The binder covers a patch of helices and loop on the chemotaxis phosphatase CheX from unclassified Lachnospiraceae (the sequence may be a single domain). This surface pairs a glutamate-rich stretch with exposed aromatic and leucine side chains.

Target: MANSDIYVAELTSNLRKFVDDSVTERPTYISPDIPSGCYISQNITGDYNAVSAIYGDKEALRQFSVNYAKMELEEYSEVVDELASDFLNLHNGLFVVRLSREFSTESSLDPPMFDPDKAVSAENRTIHMIPYDFSFGSLVFVLIE

Starting antibody Fv: VH: DVQLQESGPSLVKPSQTLSLTCSVTGDSRSLSGISWIRKFPGNRLEYMGYVYNDRRAYYNPSLKSRISITRDTSKNQYYLDLNSVTTEDTATYYCANAFLNYWGQGTLVTVSA VL: DIVLTQSPATLSVTPGNSVSLSCRASQSVDDYVHWYQQKSHESPRLLIKFAFVLLSGIPSRFSGSGSGTDFTLSINSVETEDFGMYFCQQNYKKHYTFGGGTKLEIK

Here is the predicted structure of the unmutated complex.
């Protein structure tokens, strides 16, 4: 019933559909700090306000983006971050539609970001850490609300 | 916000090399990869290929012997070279981001003697 | 190559009526079909990703459905700004392909 519970339920479903049908979630937890190197993100604004992000090992991100985009990416490069941010846009779009159907809310998505020099900030908000184990490695999604 | 702009000649003679530039301008981060797409008269679209860095490109097999897509990381510019053109290469040429979310304005190239 | 066949080639409609545009793939592409609109003198504009996901800023009268080989773009209550070309595109296999397009025109 909490927005974060709905976020995680949508995220697991979207990851299985678009990235890895064998992905398993680990327990969500609250963190006092945002992990170093968390810059692939998207702002949700409007009736619901949050920052959505993904971070993890570069090789895991590479394979994540390969699975998502069906592109041949033999090595990490900044295109991996762009594709990962596009997945956030897909997921967050589906998520805000669900919030609209269930609660008659209206929210918008800012363009996704993947600039390493613009790390995500949480100031006085709750940081949900949403870890996943994929067949190719582990990644963590972050929801700051 | 990122803007893509194609540039190059509008007229090329048969057997020459068609060379186009995609310039990336605007916000914060440059695009990390570029796709090239062309639209023939009669509205048929053809995906030509993409590049991610200066060493990694994918080419449509039908063009593989004639096409080169490259990147100049220092200038936020990407290049399309198509060798040995014929009148069948007359089309509007577009660059787009890697996932085809947004496209440049397109540039018409006519191949004619 | 995966061939995408769009039908009809041309669809004439009076504004206010609803239409459906078909895209058929020569083999299964799961949900990896995307829909673009291209108006005269404009670049293609992505409307729908992954068969059914409507992008932010696209009017809700647009919707997509289908999976596997048969895909549909629907426009509920067509407006005058909707006239133009519509293309489907697949990215299930490298060497992405486009459908031949459907021209939506005023009746």

Numbering is sequential along each chain. Binder residues carry VH or VL, and unprefixed residues belong to the target. At the start, VH lies mainly along M71 to D86, while VL reaches K17, F18, Y68, L90 and L94.

All structures and changes in binding here come from computation, not experiment. Each variant is built on and compared with the template, the best design so far.

## Variant 1

VH N53S ranks lower than the starting design and is dropped. The CDR-H2 asparagine hydrogen-bonds to E75, whereas serine finds no lasting partner, probably because it is too short to reach.

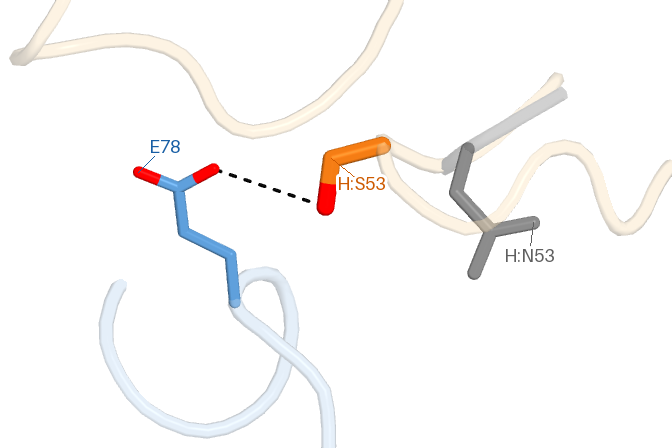
VH N53S near E78, with the old binder laid onto the new pose, the old side chain gray, the new one orange and the target blue. Only one of the repeated predictions is pictured each time, with dashes for its possible hydrogen bonds; a bond that most other predictions lack is treated as absent in the text.

## Variant 2

VL K94L is predicted to be advantageous and becomes the template. The CDR-L3 lysine forms a salt bridge with E72; leucine gives that up but still rests against E72 and also reaches M71. Nonpolar contact with the methionine may be worth more than an exposed charge pair.

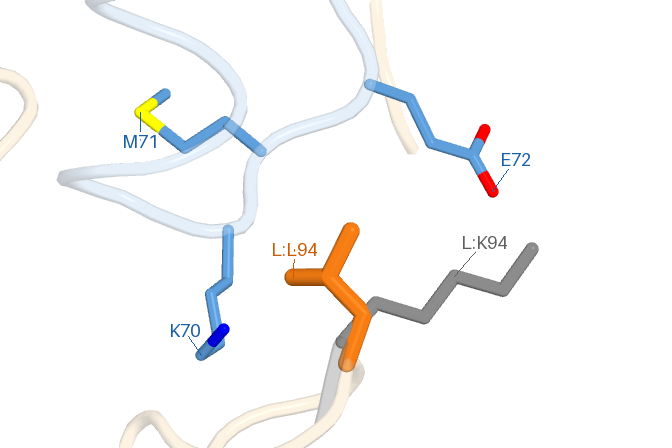
VL K94L with K70, M71 and E72.

## Variant 3

VH N53K + VH R56Y is far less likely to bind, by the model. The lysine lies against E78 in place of the hydrogen bond to E75. The tyrosine hydrogen-bonds to E75 but cannot reproduce the arginine's salt bridges with E74 and E75. Nearby hydrogen bonds to E72, E74 and S77 also disappear, suggesting that the pair disturbs CDR-H2 more widely.

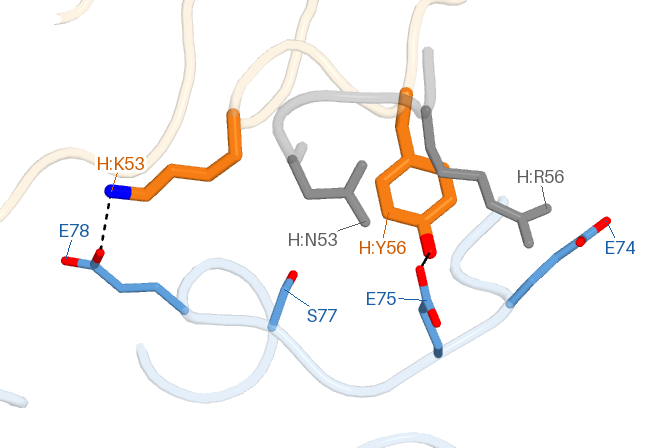
VH N53K + VH R56Y beside E74, E75, S77 and E78.

## Variant 4

VL K49V + VL F50I ranks far lower, and the model cannot place the binder reliably. In the template, VL K49 pairs with D86 and VL F50 sits against F18, Y68 and L90. Losing the charge, the aromatic ring or both could account for the drop.

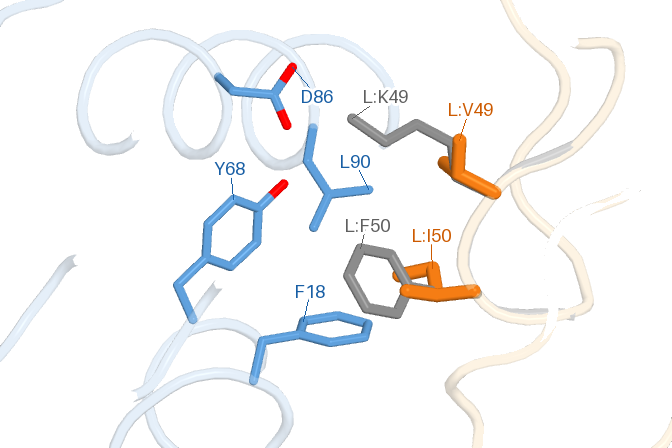
VL K49V + VL F50I laid onto the template's pose, with F18, Y68, D86 and L90.

## Variant 5

VH S30L + VL D31E is predicted to be severely damaging, with no dependable binding geometry. In the template, VH S30 only grazes F114 and VL D31 forms a salt bridge with K17. Glutamate preserves the charge, so these contacts do not explain so large a loss.

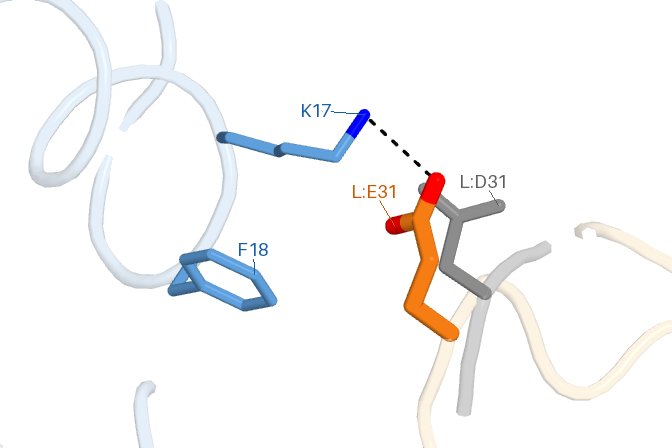
VL D31E with K17 and F18.

## Variant 6

VH R56Y alone is predicted to be tolerated, ranking about level, and is not kept. Tyrosine lies along E74 and E75, apparently making up for the lost salt bridges. This points to VH N53K, alone or in combination, as the problem in variant 3.

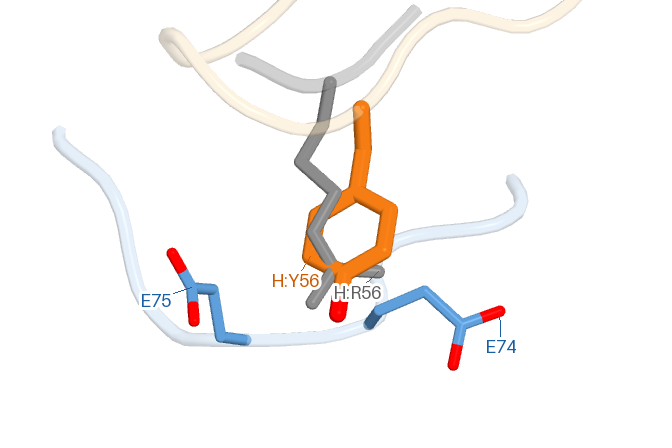
VH R56Y beside E74 and E75.

## Variant 7

With VH Y58L + VL F52I, the design ranks far lower. The leucine keeps the tyrosine's contact with E72, but the isoleucine hardly reaches K17, where the phenylalanine rested. VH Y52 also loses its bond to S77, and VL L94 leaves M71. These small losses may add up, though neither substitution is isolated.

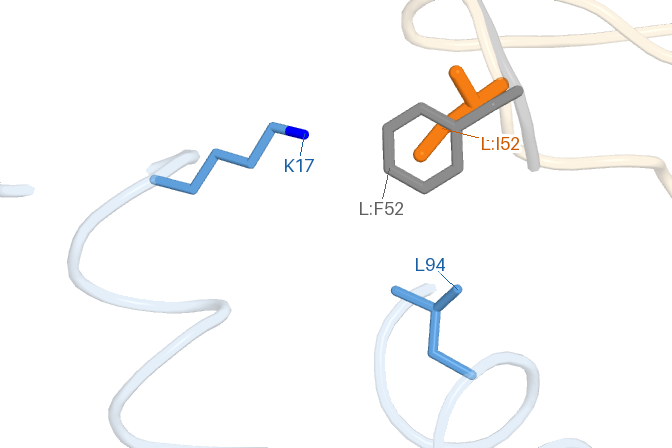
VL F52I with K17 and L94.

## Variant 8

VH F99Y + VL F50I is much less likely to bind, by the model, which finds no convincing pose. In the template, VH F99 contacts Y68, A69, L83 and D86, a partly nonpolar site where an added hydroxyl may fit poorly. VL F50I is shared with variant 4, which casts suspicion on removing its ring from F18, Y68 and L90, without proving the cause.

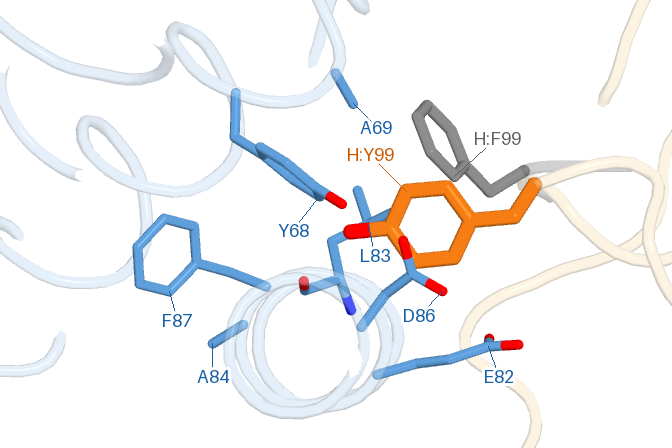
VH F99Y laid onto the template's pose, among Y68, A69, L83 and D86.

## Variant 9

VH Y50L + VH R55Q ranks far below the template. The tyrosine's contact with M71 and hydrogen bond to the E72 backbone vanish, as does the arginine's salt bridge with E75. Neither replacement holds on to the target and the binder shifts, suggesting that one or both original residues anchor CDR-H2.

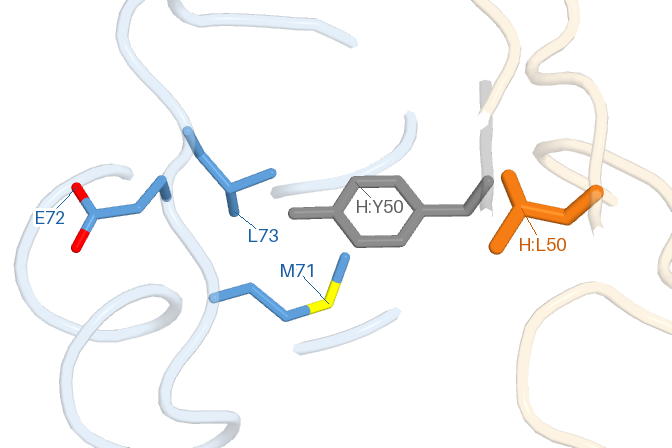
VH Y50L with M71, E72 and L73.

## Variant 10

VH I34W + VL Y32W ranks higher, and both substitutions enter the template. VL W32 keeps the tyrosine's contact with K70, extends to F18 and hydrogen-bonds to the Y68 backbone, as suits a broad ring with an NH donor. Neither residue at VH 34 steadily touches the target here. The visible gain is in VL, but an indirect VH contribution remains possible.

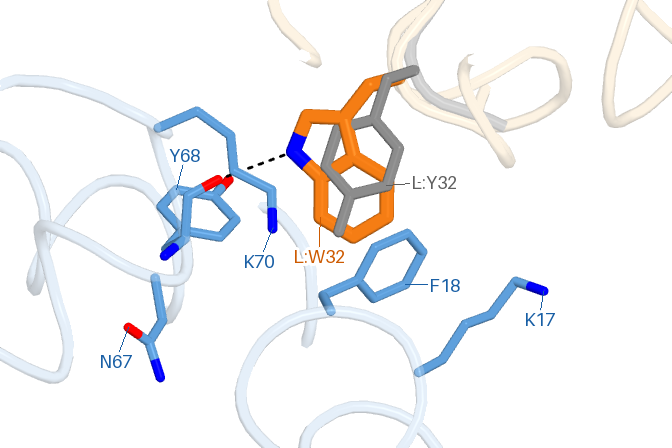
VL Y32W with F18, Y68 and K70.

## Variant 11

VH R56K + VH N101R leaves the ranking about unchanged and is not adopted. Lysine retains the salt bridge with E74 but not E75. VH 101 stays peripheral, brushing N89 and P112 instead of D86, so its new charge appears to add little.

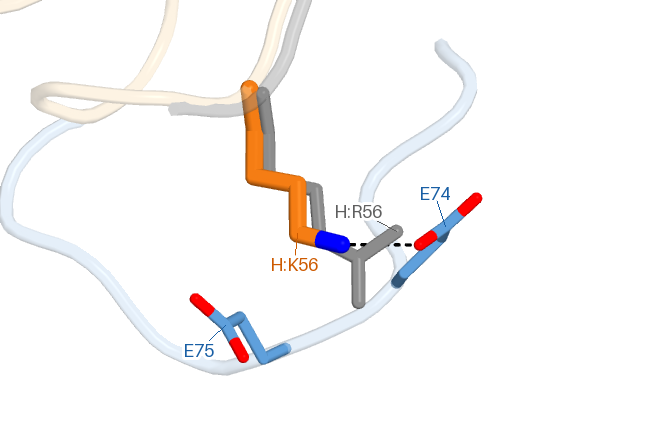
VH R56K near E74 and E75.

## Variant 12

VH Y52F + VH R56Y is predicted to be strongly damaging. Phenylalanine still meets L73 and V79, but the hydrogen bonds to the E74 backbone and S77 go, along with the bond from VH N53 to E75. VH Y56 trades salt bridges for packing and hydrogen bonds to E75. Since VH R56Y is tolerated on an earlier template, the missing VH Y52 hydroxyl is the likelier cause.

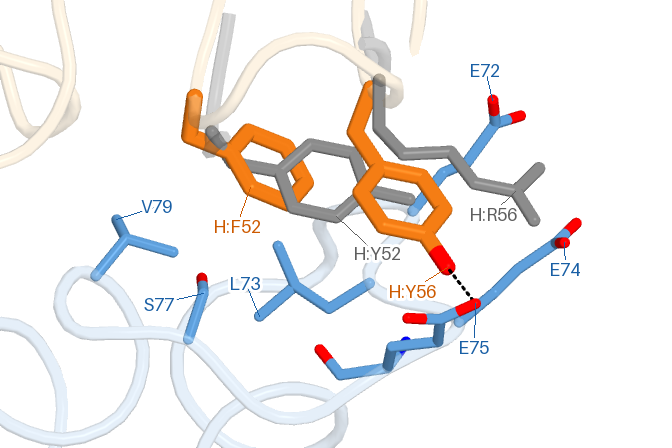
VH Y52F + VH R56Y with L73, E74, E75, S77 and V79.

## Variant 13

The model makes VH S32D + VH Y52L far less likely to bind. Aspartate replaces a serine that hydrogen-bonds to E82 and brings negative charge close to E78. Leucine keeps the V79 contact but loses L73, E74 and S77. Repulsion and a looser hold on the loop plausibly both contribute.

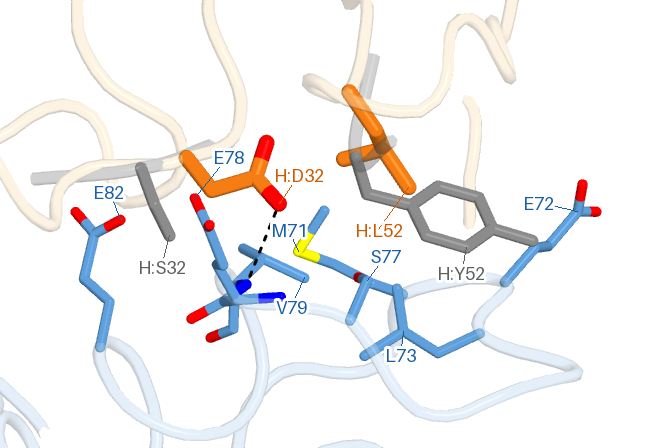
VH S32D + VH Y52L near L73, S77, E78, V79 and E82.

## Variant 14

On its own, VH N101R ranks about the same, and the template stands. A glancing contact with D86 becomes a glancing one with N89, consistent with a minor role for this CDR-H3 position.

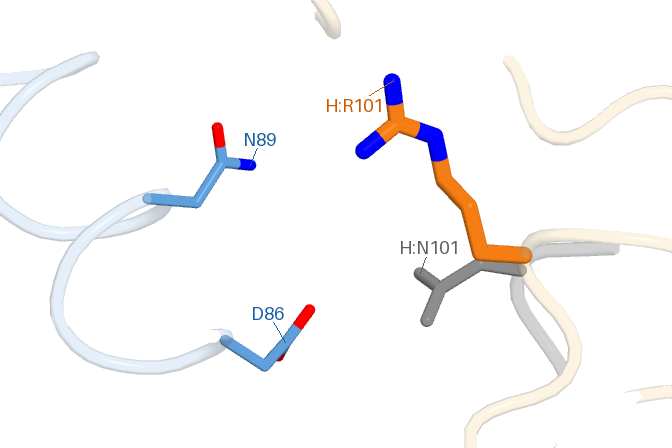
VH N101R with D86 and N89.

## Variant 15

VH N97K is predicted to be damaging. Its hydrogen bond with E82 becomes a salt bridge, yet VL F52 loses K17 and VL V53 loses L94. The longer side chain may nudge the Fv out of position, costing more than the charge pair returns.

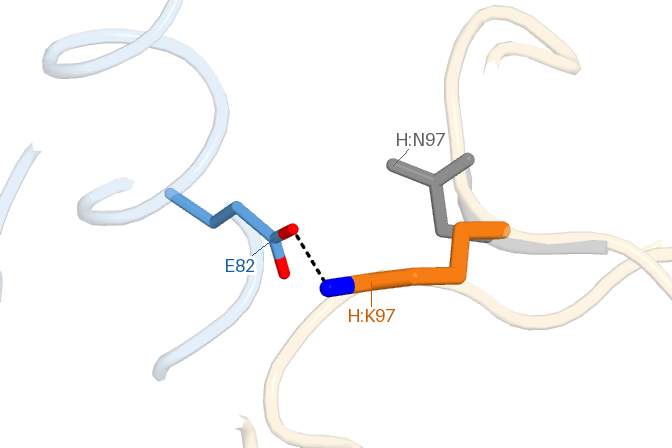
VH N97K beside E82.

## Variant 16

VH L31Y + VH Y52P ranks much lower. The new tyrosine settles against E82, which leucine only skims, but proline retains just V79 from the VH Y52 contacts. VH N53 lets go of E75, and VH D54 approaches the like-charged E78. Proline may reshape CDR-H2 as well as removing its ring and hydroxyl.

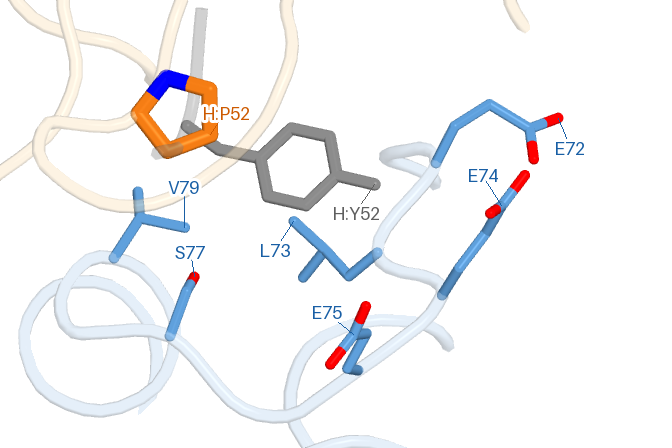
VH Y52P with L73, E74, E75, S77 and V79.

## Variant 17

VH L31Q + VL V53F is more likely to bind, by the model, and becomes the template. Phenylalanine keeps the valine's contacts with L90 and L94 and adds G93, where the lack of a side chain leaves room for a ring against the helix. VH Q31, like the leucine, scarcely reaches E82 and F114. The contacts suggest the gain lies in VL, though the substitutions are not tested separately.

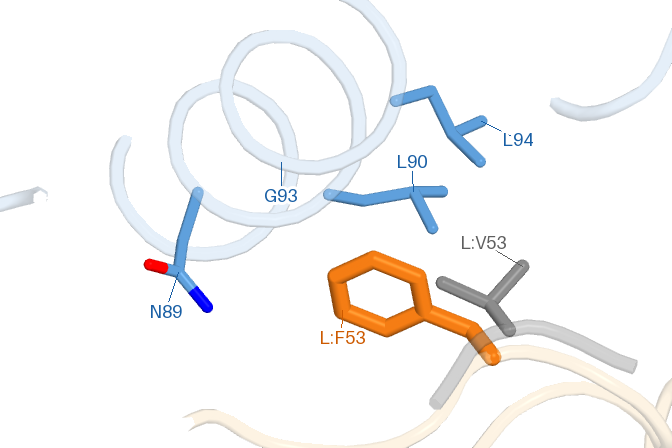
VL V53F with N89, L90, G93 and L94.

## The final design

Variant 17 is the best overall and ranks far above the start. It carries VH L31Q + VH I34W + VL Y32W + VL V53F + VL K94L.

Final Fv: VH: DVQLQESGPSLVKPSQTLSLTCSVTGDSRSQSGWSWIRKFPGNRLEYMGYVYNDRRAYYNPSLKSRISITRDTSKNQYYLDLNSVTTEDTATYYCANAFLNYWGQGTLVTVSA VL: DIVLTQSPATLSVTPGNSVSLSCRASQSVDDWVHWYQQKSHESPRLLIKFAFFLLSGIPSRFSGSGSGTDFTLSINSVETEDFGMYFCQQNYKLHYTFGGGTKLEIK

Its interface is predicted with confidence. In this structure VH W34 lies against E78 and V79 and hydrogen-bonds to E82, a role earlier filled by VH S32, so it may matter more than variant 10 suggests.

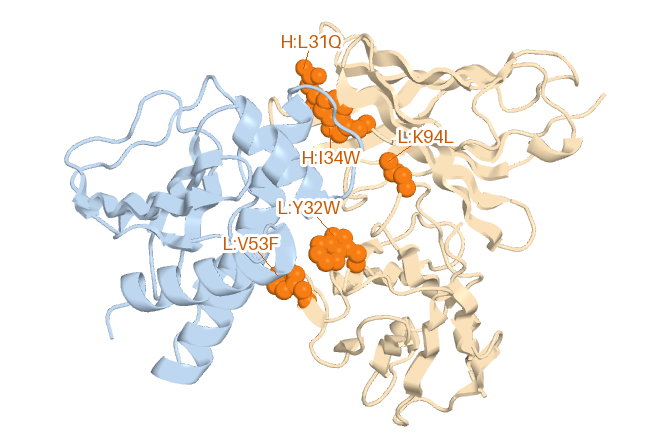
The final complex, with the target pale blue, the binder pale orange and side chains changed from the start as orange spheres.

## What this target wants

On the helical patch, the predictions favor large aromatics: VL W32 at F18 and K70, VL F50 at F18, Y68 and L90, VL F53 over L90, G93 and L94, and VH F99 at Y68, A69 and L83. Much of this evidence comes from paired substitutions. The preference for leucine over lysine at VL 94, beside M71, is shown on its own.

Along the acidic stretch, they favor neutral hydrogen-bonding side chains: tyrosines at VH 50 and VH 52 that both pack and bond to the target backbone, and asparagines at VH 53 and VH 97 facing E75 and E82. The best design also keeps salt bridges from VL D31 to K17, VL K49 to D86 and VH R71 to E78. There is some freedom at VH 56, which accepts tyrosine or lysine, and at VH 101, which accepts arginine.

The predictions argue against replacing interface aromatics with smaller aliphatic residues, removing the VH Y52 hydroxyl or placing an acid beside E78. They also discourage adding positive charge simply because the surface is acidic: no variant that introduces lysine or arginine ranks higher.